User: The toxin YoeB from Bacteroidota offers a site where charged side chains, small polar groups and hydrophobic patches lie close together. How can an antibody Fv cover such a mixed surface while making up for the water it displaces?

Target sequence: MAKTIRWTTRSILDRTDIYKYWLNRNRSNAYSEKLEELFEKSAELISNYPHIGLQTNYRNVFSKVVKDYKIFYRVSSIEIQILRVWDTRQRPESMKLSR

Starting Fv: VH: EVQLVESGGGLVQPGGSLRLSCAASGFTFSDYYMNWVRQAPGKGLEWVGEILQKSNGYTTHYAESVKGRFTISRDDSKNSLYLQMNSLKTEDTAVYYCAREEEIIIRGGYTVFVFDPWGQGTTVTVSS VL: DIVMTQTPLSLSVTPGQPASISCKSSQSLQQFGEPDELNWVLQKPGQSPQRLIYEASNRHSGVPDRFSGSGSGTDFTLKISRVEAEDVGVYYCMQDLTSPTFGQGTKLEIK

Folding the sequences together gives this model.
């Protein structure tokens, strides 16, 4: 049975920042729209196969690669929480955990 | 009423084996992650390991101090959690608690986990 | 592993007086923009542990309002505004951001 997907506020901000980055760089929304479609498709896949990602050192948290990004998500008995969409080329220590 | 009752503790020599059981009642056992936590005499609490539910593949995780020696399993049809302890050492002497991992949804839609309830504990003594 | 350090390790309090327990983690307990993964657990004499505070500051159901948790990141505090005889026991902070680890415990006694 597929689990419900919930995008956290921070993960939505991540997607927005990624969208704006490529829109500005390419002066076109074409790649930004492509990435959005891939993020949504990846979330759907995770909903059906919650353990498809690699287990992290964080409890109940997995990661799955989508193009140049990782989707970090938490699996619970009731839902999948999408926590972050992180650029794989950035160092992990530069990732801010809170605002 | 939600209850967890451990059993199977006893005296065993170093290098021996022992199997602990945890009987659950008052909740849908198969819906919850389950944990083992131990407490050496006069010492603090130490997490031993966890087992996830069926929909998460019964995946297990262990503290480094017990990895390779202890095995957690569950039988959802019997509402039971198990801890198989092999190659026991004197430092494994402790009271062993099972604990349910309760899920709480807080503001913002985040799911957090809390150990509740804990069982009464069963005592394992490893000594020659 | 994340190391949890509690101070003091022992506390003796006159009934009706406040108590304060500090817990420090070796790294931040916030994850991915989420609240701190810090819990407080109480073990009364001769009893198994019981939940007290989750997510640094949220009282679990049935916990009296004289208990309060505060802090963020690496520094956390449990306060009891007016200690009562039933509060005697050992208080543990616990992180579950990674494989769970506990502080050493703070023994609260009535003097």
């Amino acid at each position: 049975m597929a689990k419900t997907i919930r995008w956290t506020t921070r993960s939505i901000l991540d997607r927005t920042d990624i969208y704006k980055y490529w829109l500005n760089r390419n002066r076109s929304n074409a790649y930004s729209e492509k990435l959005e479609e891939l993020f949504e498709k990846s979330a759907e896949l995770i909903s059906n196969y919650p353990h498809i990602g690699l287990q992290t050192n964080y409890r109940n948290v997995f990661s799955k690669v989508v193009k140049d990004y990782k989707i970090f998500y938490r699996v619970s008995s009731i839902e999948i929480q999408i926590l972050r969409v992180w650029d794989t080329r950035q160092r992990p220590e530069s990732m801010k955990l809170s605002r | 009423e939600v209850q967890l009752v451990e059993s199977g503790g006893g005296l065993v020599q170093p290098g021996g084996s022992l199997r602990l059981s945890c009987a659950a009642s008052g909740f849908t056992f198969s819906d919850y992650y389950m944990n083992w936590v131990r407490q050496a005499p006069g010492k603090g609490l130490e997490w031993v390991g966890e087992i996830l539910q069926k929909s998460n593949g019964y995946t297990t995780h262990y503290a480094e101090s017990v990895k390779g020696r202890f095995t957690i399993s569950r039988d959802d049809s019997k509402n039971s959690l198990y801890l198989q302890m092999n190659s026991l050492k004197t430092e494994d002497t402790a009271v062993y608690y099972c604990a349910r991992e309760e899920e709480i949804i807080i503001r913002g839609g985040y799911t957090v986990f809390v150990f509740d309830p804990w069982g009464q504990g069963t005592t394992v003594t490893v000594s020659s | 592993d994340i190391v949890m350090t509690q101070t003091p390790l022992s506390l003796s309090v006159t009934p009706g007086q406040p108590a304060s327990i500090s817990c420090k983690s070796s790294q931040s307990l916030q994850q991915f923009g989420e609240p701190d993964e810090l819990n407080w657990v109480l073990q009364k004499p001769g009893q198994s542990p019981q939940r007290l505070i989750y997510e640094a500051s949220n009282r679990h159901s049935g916990v009296p309002d004289r208990f309060s948790g505060s802090g963020s990141g690496t520094d956390f505090t449990l306060k009891i505004s007016r200690v009562e005889a039933e509060d005697v026991g050992v208080y543990y902070c616990m992180q579950d951001l990674t494989s769970p680890t506990f502080g050493q415990g703070t023994k609260l006694e009535i003097k």

Model: We can follow that through swaps, comparing each trial with the running best. All structures and binding outcomes here come from computation, not measurement. Numbering is sequential along each chain rather than by an antibody scheme, and binder residues are marked heavy-chain or light-chain.

User: Rate heavy-chain Y33M as a modification to binding.

Model: Neutral, the predictions suggest. In CDR-H1, the tyrosine rests against target Asn60 and hydrogen-bonds to the backbone of target Val75. Methionine keeps the Asn60 contact but loses that bond, and a salt bridge from light-chain Glu34 to target Arg74 also goes. Neither seems essential, and the start remains the running best.

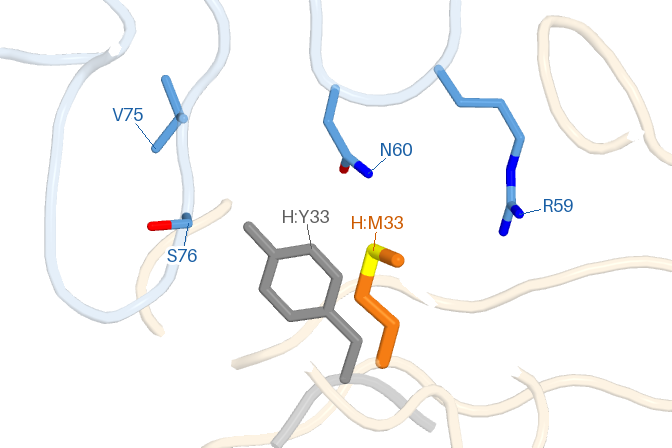
Heavy-chain Y33M, with the old side chain gray, the new one orange, and target Arg59, Asn60, Val75 and Ser76 blue. Each close-up shows one of several predicted models, with close polar atoms joined by dashes; the text follows the consensus of the predictions, so the two can differ.

User: Can you tell me whether light-chain L97E improves or worsens binding?

Model: Neither; it looks neutral in the model. Leucine and glutamate at this CDR-L3 position both lie against target Tyr58 and form a backbone-to-backbone hydrogen bond with target Arg59. That bond needs no particular side chain, which may explain the tolerance. Leucine stays.

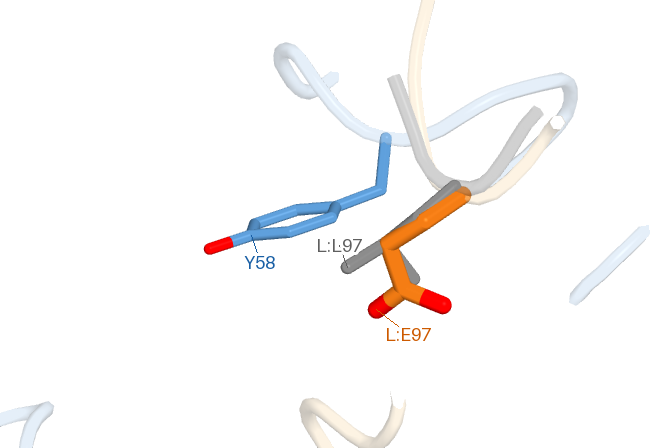
Light-chain L97E beside target Tyr58.

User: Does heavy-chain Y110F with light-chain L97R make the association less stable?

Model: Yes, it is predicted to become less stable. Beforehand, the CDR-H3 tyrosine touches target Thr8 and the leucine touches target Tyr58. The variant cannot be placed reliably on the target, so contacts do not explain the loss or show which swap causes it. Both are dropped.

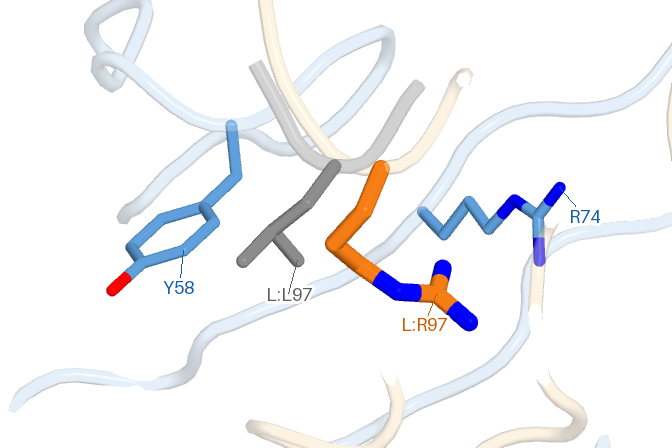
Light-chain L97R with target Tyr58 and Arg74.

User: Is light-chain E34W a gain-of-affinity swap?

Model: No, predicted affinity is essentially unchanged. The CDR-L1 glutamate forms a salt bridge with target Arg74 and touches target Leu83, while tryptophan lies against both. Its broad ring may repay the lost charge pair. The start is still the running best.

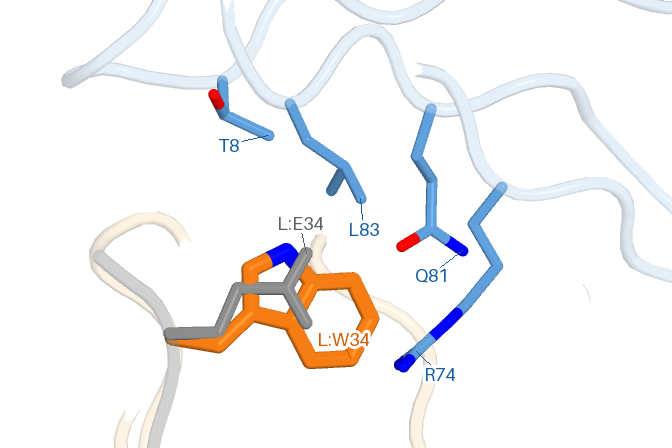
Light-chain E34W among target Thr8, Arg74, Gln81 and Leu83.

User: How do you rate heavy-chain N56D?

Model: Beneficial, most likely, with a large predicted gain. The CDR-H2 asparagine simply rests against target His51. Aspartate keeps that contact, hydrogen-bonds to the histidine and forms a salt bridge with target Lys3. Nearby, heavy-chain Tyr33 moves its hydrogen bond from the backbone of target Val75 to that of Ser76, and both it and heavy-chain Asp31 pick up target Ser77. The likely benefit is a complementary charge added with almost no change in shape. This becomes the running best.

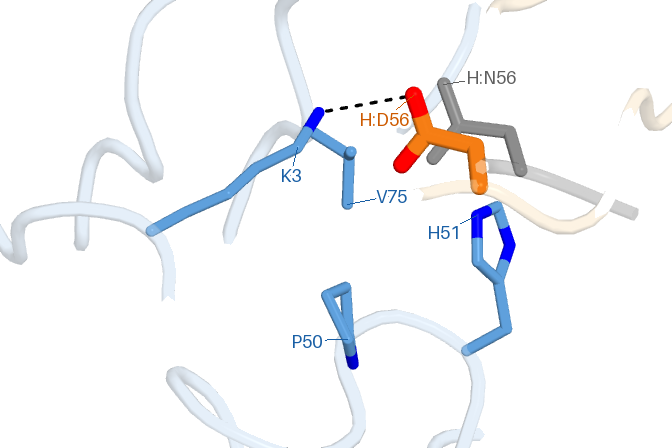
Heavy-chain N56D with target Lys3, Pro50, His51 and Val75.

User: Does light-chain D96W improve or worsen binding?

Model: It improves predicted binding. In CDR-L3, aspartate's salt bridge with target Arg59 gives way to tryptophan lying against that arginine. Heavy-chain Asn35 and light-chain Pro100 lose their contacts with it, and heavy-chain Asp31 loses its bond to target Ser77. Since heavy-chain Glu50 and Glu101 already pair with the arginine, an aromatic cover may be worth more than another acid. The swap joins the running best.

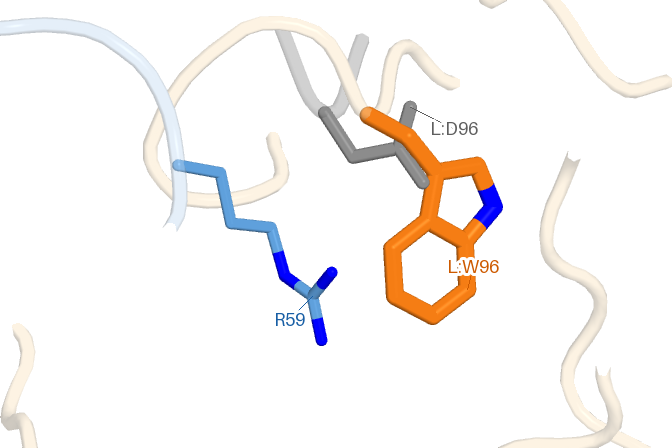
Light-chain D96W beside target Arg59.

User: Does heavy-chain E50G make the association less stable?

Model: Yes, the modelled association weakens. This CDR-H2 glutamate forms a salt bridge with target Arg59, whereas glycine makes no lasting contact. Heavy-chain Glu103 also loses its packing against target Ser77. The missing charge pair is the probable cause, and glutamate stays.

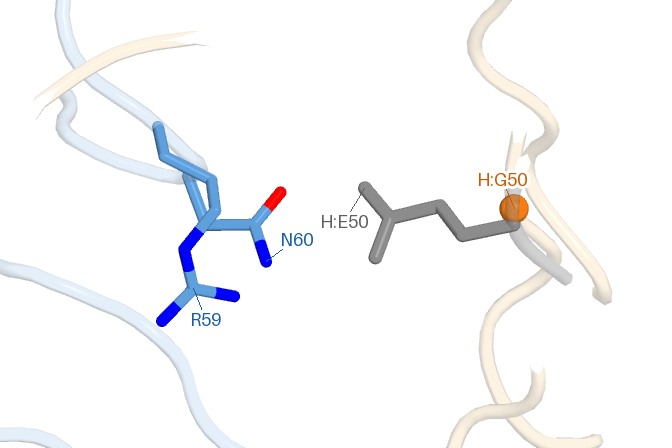
Heavy-chain E50G with target Arg59 and Asn60.

User: Is heavy-chain Y33F with light-chain Q31L a gain-of-affinity combination?

Model: Yes, computed affinity improves. Phenylalanine keeps the tyrosine's fit against target Ser76 and Ser77, but gives up hydrogen bonds to target Lys3 and the Ser76 backbone. In CDR-L1, glutamine touches target Tyr58 and Lys96, while leucine touches Tyr58 and Leu83, plausibly a better hydrophobic match. Heavy-chain Glu50 gains a hydrogen bond to target Asn60, and light-chain Pro100 returns to target Arg59, though light-chain Phe32 leaves target Val61. Neither swap can be credited alone, and both enter the running best.

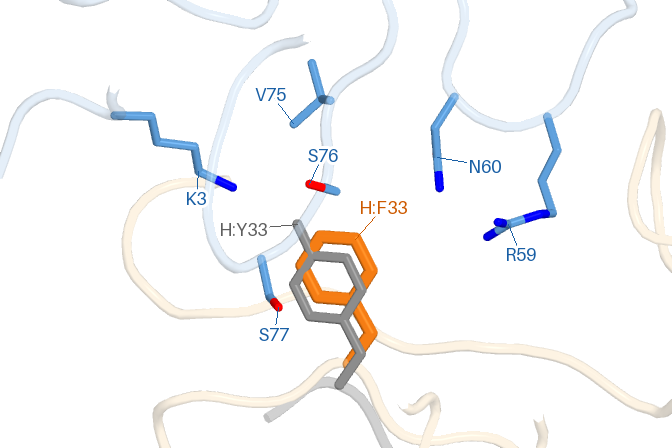
Heavy-chain Y33F with target Lys3, Asn60, Ser76 and Ser77.

User: Rate heavy-chain T111N for its effect on binding.

Model: Most likely neutral, going by the prediction. Both residues at this CDR-H3 position hydrogen-bond to target Glu79 and hold target Gln81 through packing and a backbone bond. Asparagine adds bonds to target Arg6 and Arg74, but the loop's other contacts shift, and heavy-chain Glu103 loses part of its hold on target Ser77. Gains and losses may cancel. Threonine stays.

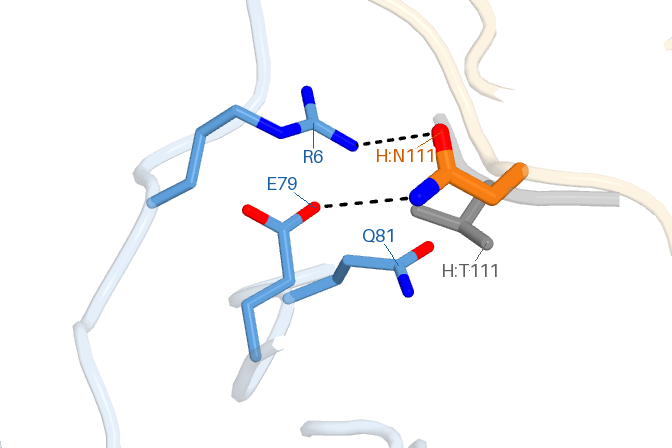
Heavy-chain T111N with target Arg6, Glu79 and Gln81.

User: Can you tell me whether heavy-chain S55A with heavy-chain D56P improves or worsens binding?

Model: The pair worsens it in the model. In CDR-H2, serine only grazes target Met1 and Lys3, and alanine grazes Lys3. Proline still rests against target His51 but lacks aspartate's hydrogen bond to it and the salt bridge with Lys3. Given the earlier N56D result, losing the acid is the likelier cause, though this trial does not separate the swaps. Neither is kept.

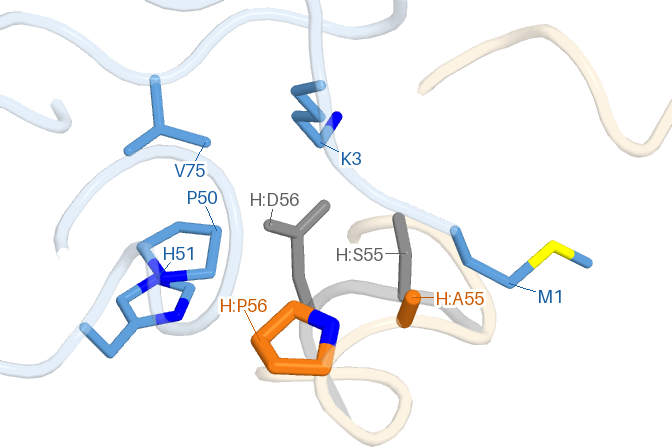
Heavy-chain S55A and D56P with target Met1, Lys3, Pro50 and His51.

User: Does heavy-chain D31N destabilize the association?

Model: No, predicted stability is about the same. This CDR-H1 residue bonds to target Ser77 through its backbone either way, so its charge seems to matter little. The running best is unchanged.

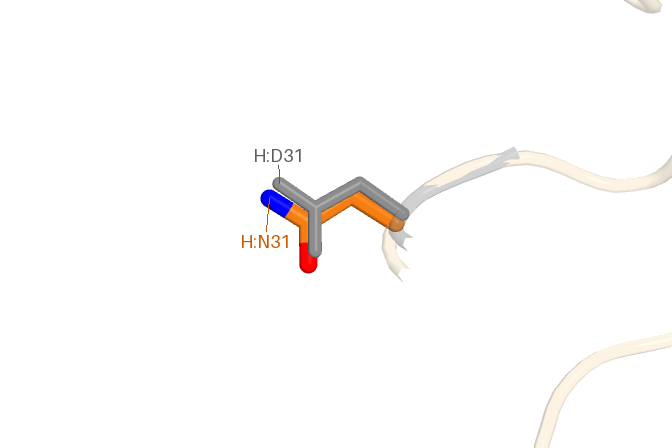
Heavy-chain D31N, with no target residue near enough to be drawn.

User: Does heavy-chain E50Q with heavy-chain F113D bring a gain of affinity?

Model: No, it reduces predicted affinity. Glutamine loses glutamate's salt bridge with target Arg59 and its hydrogen bond to target Asn60, which it now only brushes. In CDR-H3, phenylalanine spans target Arg59, Arg74 and Ser76, while aspartate reaches only Arg59, forming a salt bridge. That new bridge apparently cannot replace the original bridge and the ring together. Both swaps are dropped.

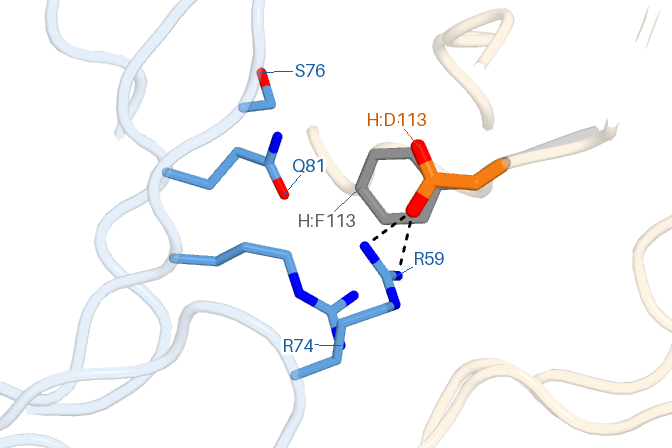
Heavy-chain F113D with target Arg59, Arg74, Ser76 and Gln81.

User: How do you rate heavy-chain G108L with heavy-chain T111K?

Model: Harmful to binding, the predictions suggest. In CDR-H3, leucine keeps glycine's backbone bond with target Thr9 and adds packing there. Lysine replaces threonine's hydrogen bond to target Glu79 with a salt bridge and bonds to target Ser76, but brings positive charge close to target Arg6. Repulsion could be responsible, as could the loss of glycine's flexibility. The running best stands.

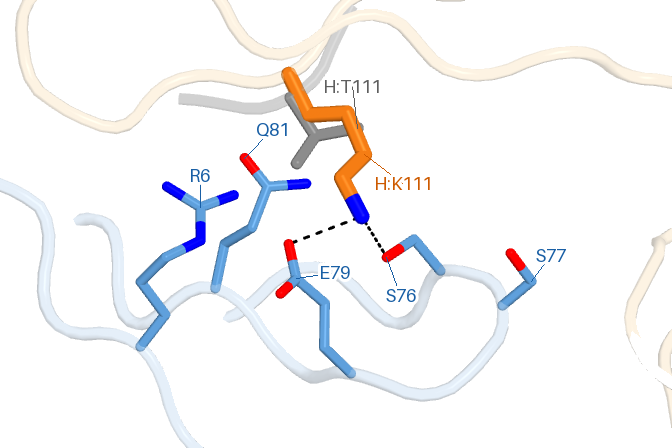
Heavy-chain T111K with target Arg6, Ser76, Glu79 and Gln81.

User: Does heavy-chain F33S with heavy-chain S55E improve or worsen binding?

Model: It greatly worsens predicted binding. Beforehand, the phenylalanine covers target Ser76 and Ser77, while heavy-chain Ser55 skims target Met1 and Lys3. No dependable bound arrangement emerges afterwards, so there are no new contacts to read. Losing the ring is a plausible cause, but the added glutamate may contribute. Neither swap is carried forward.

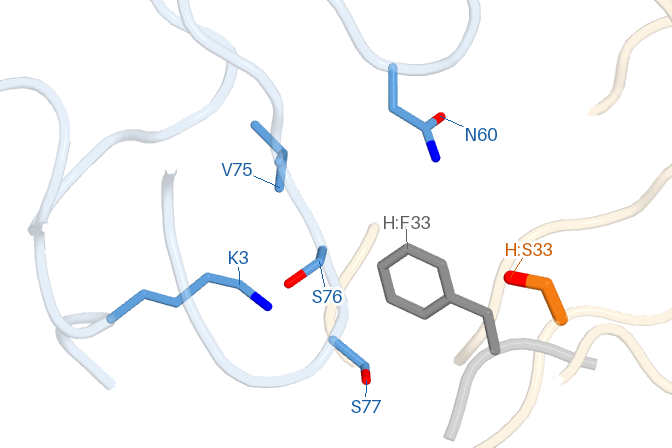
Heavy-chain F33S with target Lys3, Val75, Ser76 and Ser77.

User: Does light-chain L31D with light-chain F32S make the association less stable?

Model: Yes, far less stable in the model. In CDR-L1, the leucine lies against target Tyr58 and Leu83, and the phenylalanine nestles among target Tyr58, Phe72, Leu83, Arg84 and Met95. Their replacements leave this patch: aspartate only brushes target Lys96, Leu97 and Ser98, and serine just Ser98. Small polar side chains seem poorly suited to this largely hydrophobic surface, although their separate effects are unknown. Both swaps are dropped.

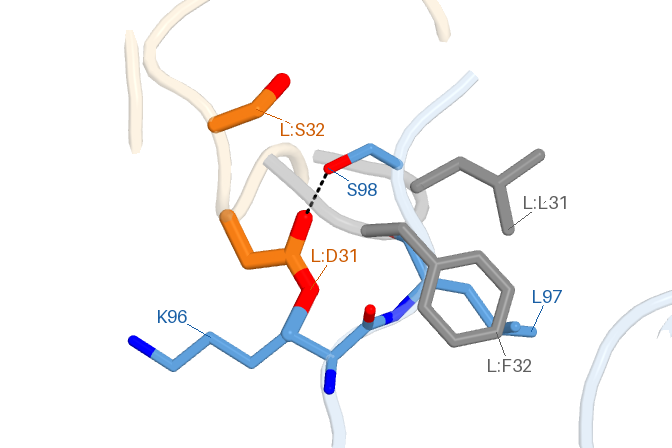
Light-chain L31D and F32S, with the old binder laid onto the new pose, beside target Lys96, Leu97 and Ser98.

User: Which design is best overall?

Model: The one carrying heavy-chain Y33F and N56D with light-chain Q31L and D96W. It is predicted to bind far better than the start, and its interface is modelled with confidence.

Its sequence: VH: EVQLVESGGGLVQPGGSLRLSCAASGFTFSDYFMNWVRQAPGKGLEWVGEILQKSDGYTTHYAESVKGRFTISRDDSKNSLYLQMNSLKTEDTAVYYCAREEEIIIRGGYTVFVFDPWGQGTTVTVSS VL: DIVMTQTPLSLSVTPGQPASISCKSSQSLQLFGEPDELNWVLQKPGQSPQRLIYEASNRHSGVPDRFSGSGSGTDFTLKISRVEAEDVGVYYCMQWLTSPTFGQGTKLEIK

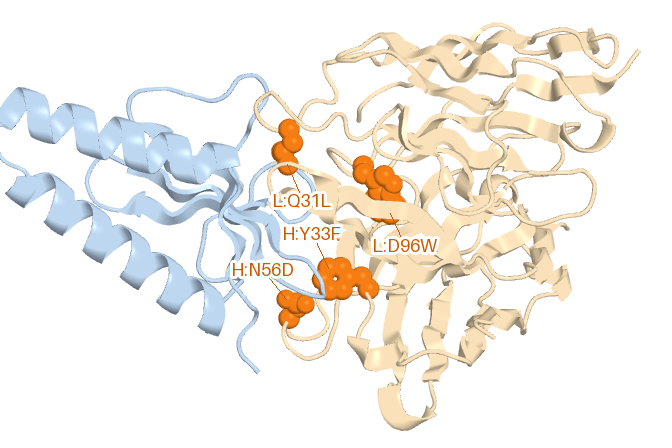
The whole final complex, with the target pale blue, the binder pale orange and side chains that differ from the start as orange spheres.

User: What does this target want from a binder?

Model: The predictions favor well-placed acids: heavy-chain Asp56 by target Lys3 and His51, and heavy-chain Glu50 by target Arg59. Heavy-chain Glu101 and light-chain Glu37 also pair with target Arg59 and Arg74 respectively, though no trial tests them. With those acids present, tryptophan is preferred over aspartate at light-chain position 96.

They also favor substantial nonpolar side chains, on evidence from paired swaps: light-chain Leu31 and Phe32 on the patch around target Tyr58 and Leu83, heavy-chain Phe33 over target Ser76 and Ser77, and heavy-chain Phe113 against target Arg59 and Arg74.

They disfavor removing the acids at heavy-chain positions 50 and 56, making those nonpolar residues small and polar, and possibly placing positive charge near target Arg6. An extra hydrogen bond or salt bridge does not ensure a predicted gain, so weigh each against what it displaces.